# Substitutions in a minibinder against a bacterial cyclase

The site on this bacterial cyclase posed a mixed chemical problem. It consisted mostly of β-strands, with methionines, valines and aromatic rings lying among charged side chains. A binder to such a surface has to cover the greasy groups while compensating any polar groups that it takes away from water.

Target sequence: MDLCIVVHIKSTYDSWKAIFDKDPGGRNSFVDESRTRVGKVDDNMAMVQLFDVDMQKMAMMMNDPNSPVKAIMEEHVLKQEIYTITKMAPPGS

Starting binder, 64 residues: QDEDEDPDISEPYRLEAKGKTYYYQLYYYEDTDRFYLSELNEDGDPLEEKKPKAIRLFEEGEDI

All structures and outcomes here came from computation, not from measurement. Each mutant was made from the baseline, the best design up to that point, and compared with it.

1. Once P12V, E16K, E30K and K51L were introduced, binding was expected to stay about level with the baseline. Binder V12 kept the proline's backbone hydrogen bond to target M88 and also reached target P91, while K16 formed a backbone bond to target T84. Binder positions 30 and 51 had no stable contact before or after. The added contacts brought no clear benefit, and the starting design remained the baseline.

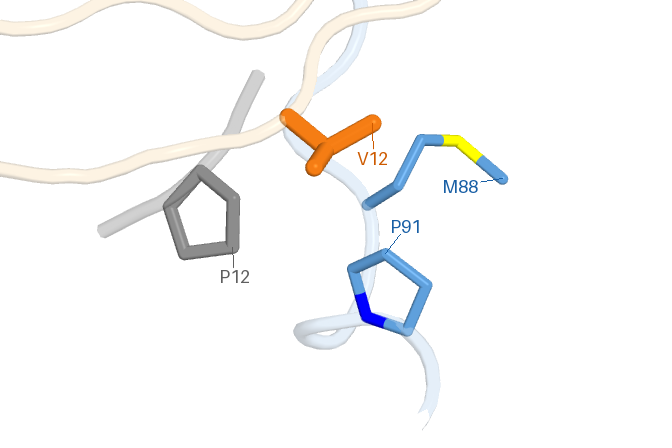
P12V beside target M88 and P91, with the old side chain gray, the new one orange and target residues blue. Each close-up shows one of several predicted models, with close polar atoms joined by dashes; a bond that most other predictions lack is treated as absent in the text.

2. The mutant carrying E11G, D33L, L37V and D43E was predicted to bind about on par with the baseline and was set aside. Glycine gave up the salt bridge to target K87, and the shorter valine no longer reached target M47. Binder positions 33 and 43 stayed marginal. Both of those lost contacts therefore seemed dispensable in this setting.

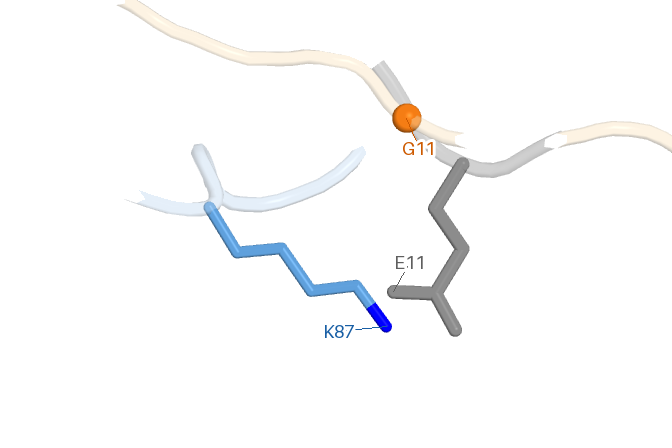
E11G beside target K87.

3. With R34T, predicted affinity held. Neither arginine nor threonine at this position in the binder's third strand made a lasting target contact, and the baseline stood.

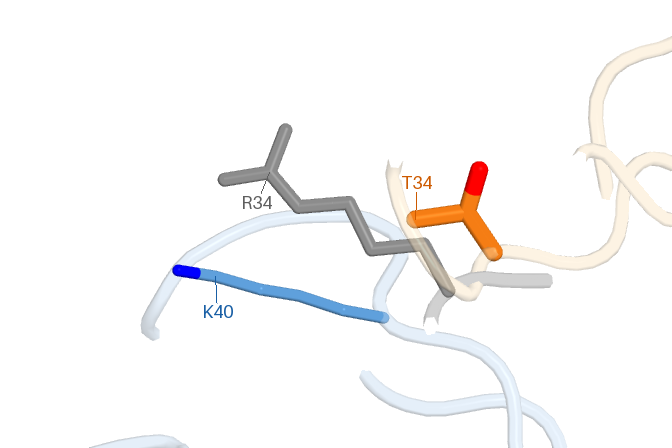
R34T beside target K40.

4. Within the binder, E11G, E16L, Y23F and F58S together decreased computed affinity and were dropped. The mutant could not be placed reliably on the target. Previously, binder E11 had paired with target K87, Y23 had rested on target M88 and F58 on target M47, while E16 had made only glancing contact. Since E11G had been tolerated in mutant 2, trading the helix's phenyl ring for a small polar serine was a plausible, though unisolated, cause.

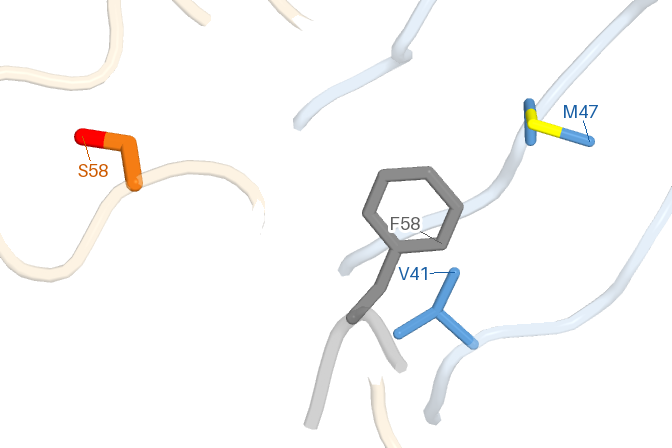
F58S beside target V41 and M47.

5. In the Y24W and E42D mutant, the modelled interaction was weakened, and neither substitution was kept. Binder Y24, in the second strand, had hydrogen-bonded to target Q49 and lain against it, whereas the loop residue E42 had only grazed target M88. The larger indole may have fitted poorly, but the new arrangement was too uncertain to tell.

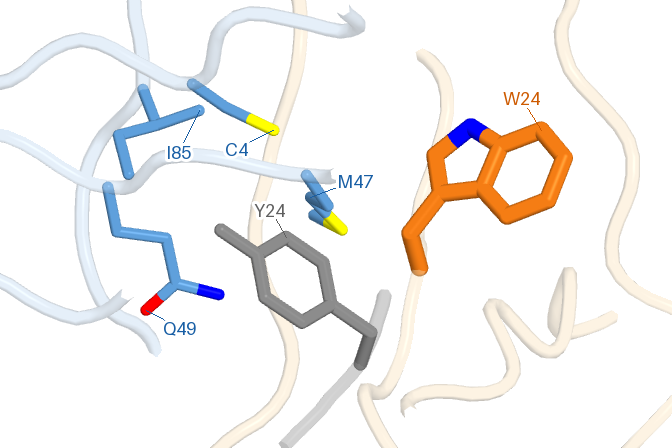
Y24W among target C4, M47, Q49 and I85.

6. Once F58I was made alone, binding was expected to decrease, so the phenylalanine stayed. Its ring had lain against target M47, and the isoleucine mutant had no dependable placement. Hydrophobicity alone apparently did not suffice here. Perhaps the ring's shape mattered, or the β-branched side chain suited the helix less well.

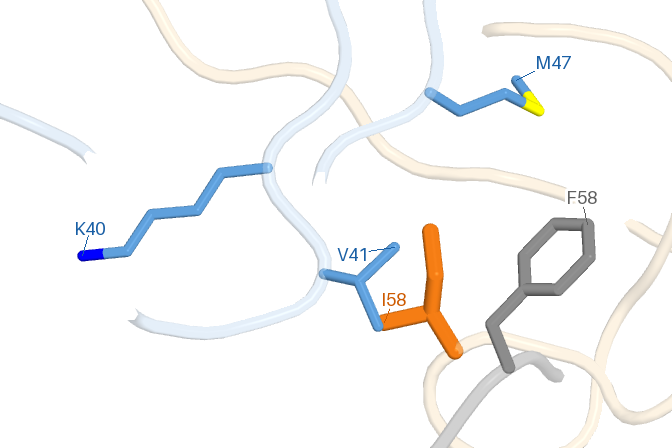
F58I beside target K40, V41 and M47.

7. L26F gave a binder predicted to be roughly as tight as the baseline, which was retained. The ring covered target R37 and Q49 from the second strand, as leucine had. Binder F58 lost its contact with target M47 at no evident cost, suggesting that mutant 6 had suffered from more than losing that contact.

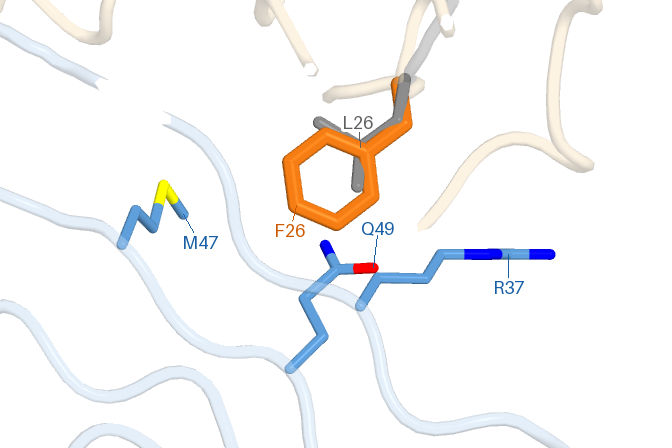
L26F among target R37, M47 and Q49.

8. As a result of S10R, E11W, P12W and Y13T, predicted affinity decreased, and the set was discarded. This part of the binder's first strand had brushed target R37, paired with target K87, bonded to the backbone of target M88 and laid a tyrosine across target F51, I85 and K87. No trustworthy complex emerged. Removing that ring or adding two bulky tryptophans could each have disturbed the strand pairing.

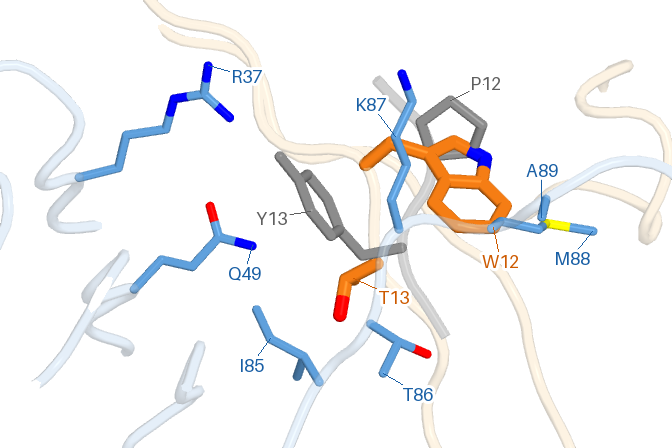
Y13T and P12W near target R37, Q49 and I85 through A89.

9. Within the binder, Y24R, L26F, D33E and L57F increased predicted affinity, and all four entered the baseline. Binder E33, one methylene longer than aspartate, formed a salt bridge with target K17, a hydrogen bond to target Y13 and a backbone bond with target K40. Binder F57 covered target C4, V6 and M47, where leucine had made no stable contact. Binder F26 shifted to target M47, while R24 gave up the tyrosine's bond to target Q49. The new polar and hydrophobic contacts probably outweighed the losses, although no single substitution could be credited.

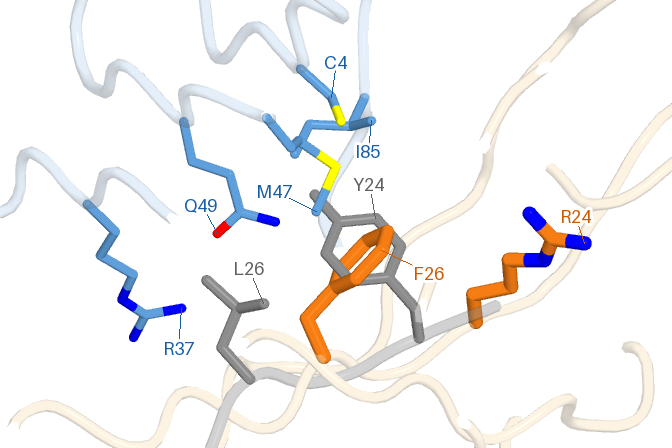
L26F and Y24R among target C4, R37, M47, Q49 and I85.

10. Once A17M was added, binding was expected to remain about level, and alanine was kept. Both side chains touched target Y83 from the first strand, so the extra length found no new partner.

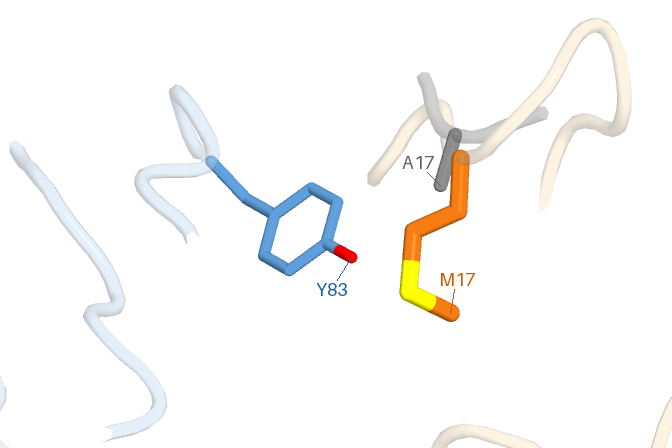
A17M beside target Y83.

11. The A17E and I55L mutant was computed to be on a similar footing to the baseline and was not adopted. Glutamate still lay against target Y83, and leucine in the helix touched target V41 as well as M47. Binder F57 and F58 meanwhile lost contact with target C4 and Y83, respectively, possibly offsetting that gain.

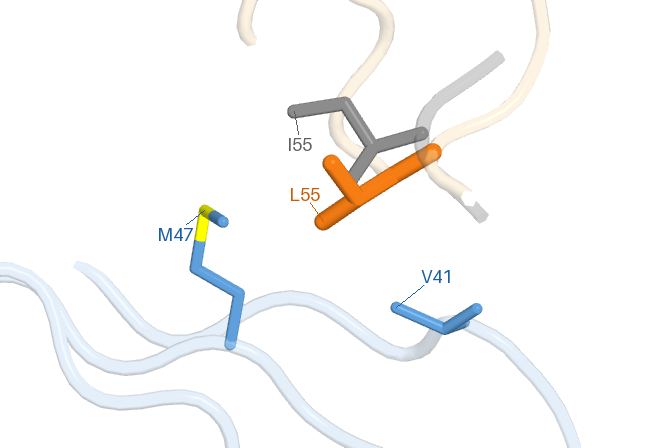
I55L beside target V41 and M47.

12. As a result of P12S and I55E, predicted affinity increased, and both were carried forward. Binder S12 kept the backbone bond to target M88, whereas E55 only skimmed target M47, which isoleucine had rested on. Binder E16 gained a backbone bond to target T84, and binder I9 and E11 engaged target R37 in place of binder D8 and Y28. Removing proline may have let the strand pair more fully, but mutant 1 had gained similar contacts without improving, so the explanation remained incomplete.

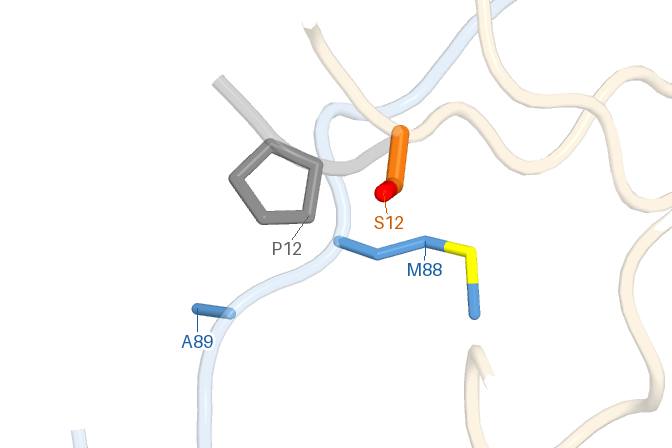
P12S beside target M88 and A89.

13. In the Y13E mutant, the modelled interaction was greatly weakened, and the tyrosine was retained. Binder Y13 had spread across target I85, T86 and K87, and with glutamate the binder found no convincing position. Even with a target lysine nearby, a carboxylate apparently could not replace the broad aromatic surface, perhaps because burying charge against isoleucine is costly.

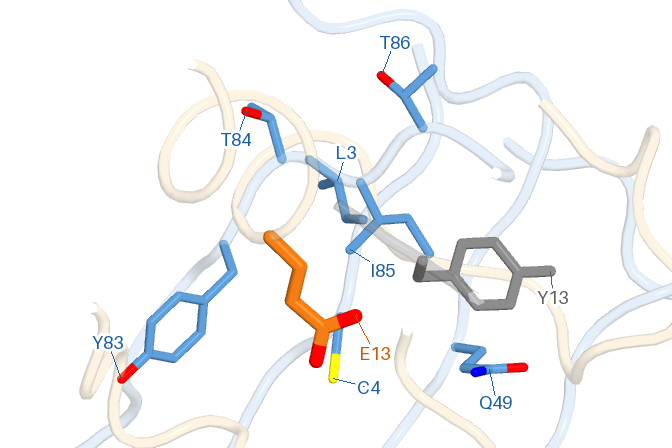
Y13E near target C4, Q49, Y83, I85 and T86.

14. Within the binder's helix, K53A increased computed affinity and joined the baseline. Lysine had made no persistent contact, but alanine settled against target M47. Binder F26 and Y28 also regained contact with target M47 and R37, respectively. Removing a long, charged side chain probably let the helix sit more snugly on this hydrophobic patch.

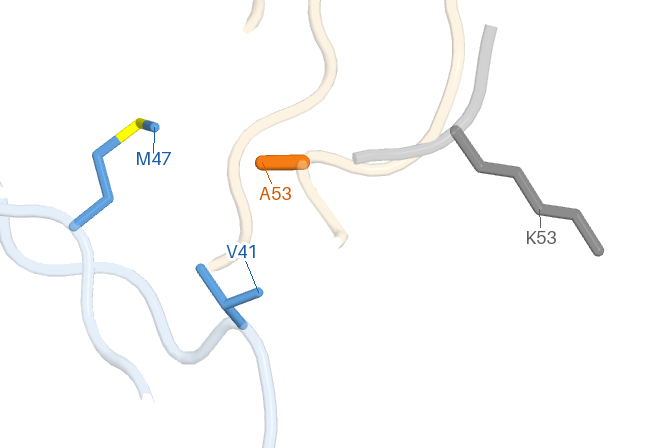
K53A beside target V41 and M47.

15. In the mutant with E11N, R14Q, E33L and L40Y, the predicted interaction was much weaker, and the baseline stood. Binder E11 had formed salt bridges with target R37 and K87, and E33 with target K17. Binder R14 had bonded to target T86 through its backbone, while L40 had been peripheral. The new contacts could not be modelled reliably. Losing both acids was a plausible cause, but mutant 2 had tolerated that loss, so any dependence on them would have arisen with the later interface.

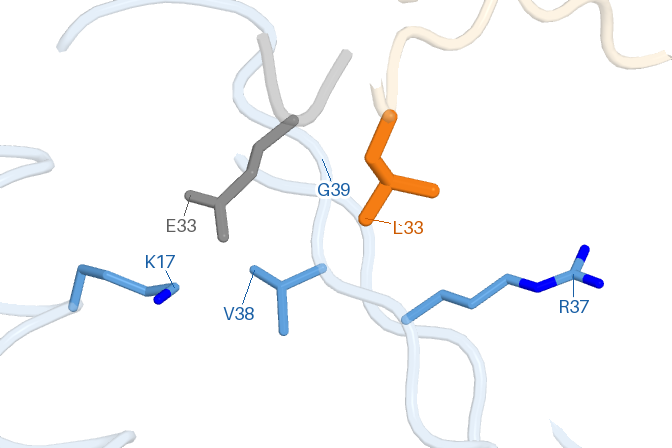
E33L near target K17, R37, V38 and G39.

16. Once R34T was tried on this baseline, binding was expected to stay about the same, and arginine remained. Binder R34 now lay against target K40, close to its like charge. Threonine removed that repulsion but also most of the packing, and the two effects may have cancelled.

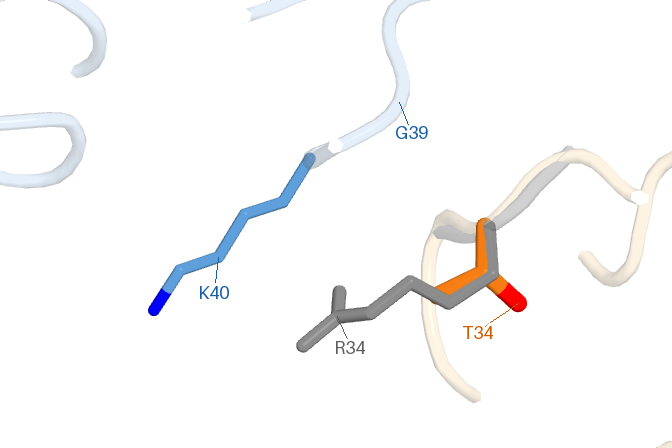
R34T beside target G39 and K40.

17. A17M on this baseline gave a binder of comparable predicted strength and was not kept. Methionine reached target E81 and I82 in addition to Y83, but covering more of that stretch seemed to add little.

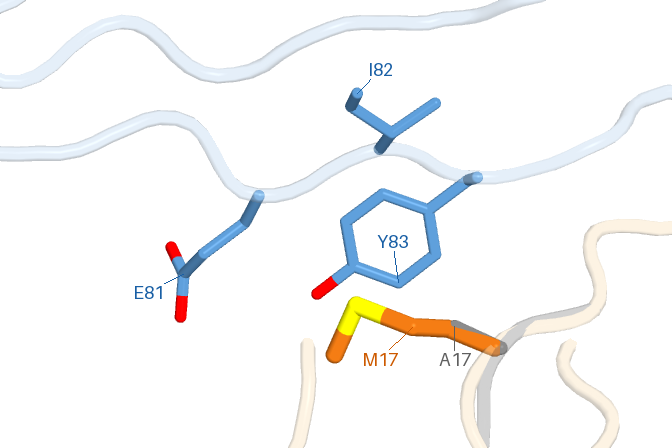
A17M beside target E81, I82 and Y83.

18. As a result of E59K, predicted affinity increased, and this mutant became the baseline. Neither side chain, in the loop after the helix, held a target contact. Nearby, binder A53 gained target V41, and binder F57 replaced F58 against target V6. The charge reversal may have adjusted how the helix sat, but direct contacts did not explain the gain.

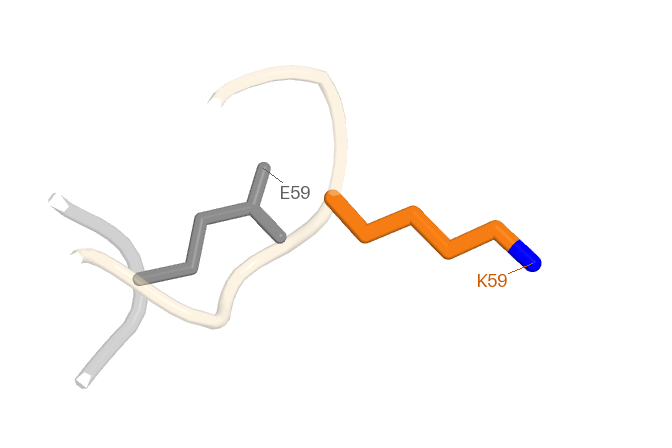
E59K, with no target residue near enough to be drawn.

The best design overall was mutant 18, which carried P12S, Y24R, L26F, D33E, K53A, I55E, L57F and E59K. It was predicted to bind far better than the starting design, and its interface was modelled with confidence.

Final sequence: QDEDEDPDISESYRLEAKGKTYYRQFYYYEDTERFYLSELNEDGDPLEEKKPAAERFFKEGEDI

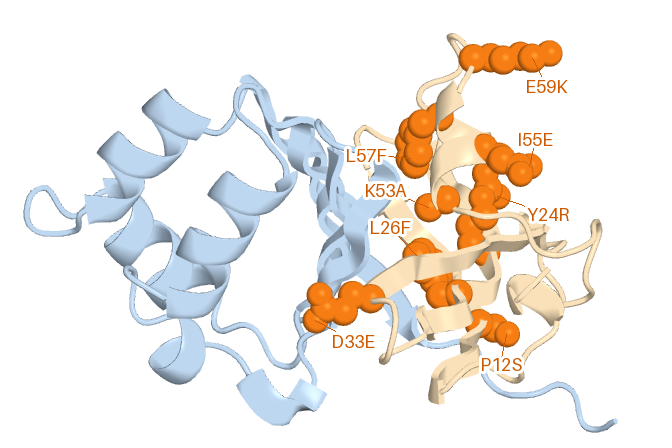
The final complex, with the target pale blue, the binder pale orange and side chains that differ from the start as orange spheres.

The predictions favored a binder whose first strand paired with the target's backbone, joining binder positions 12, 14 and 16 to target M88, T86 and T84. Tyrosine at binder position 13 and leucine at 15 covered the adjacent hydrophobic surface. Around target M47, the favored design placed phenylalanines at binder positions 26, 35 and 57 and a small alanine at 53, with lysine preferred to glutamate at binder position 59. Glutamates at binder positions 11 and 33 met target R37, K87 and K17, although their individual worth was never isolated.

The predictions argued against an acid at binder position 13, against replacing binder F58 with isoleucine, and less certainly against tryptophans at binder positions 11, 12 and 24. Larger side chains at binder position 17 and threonine at 34 offered no clear predicted gain.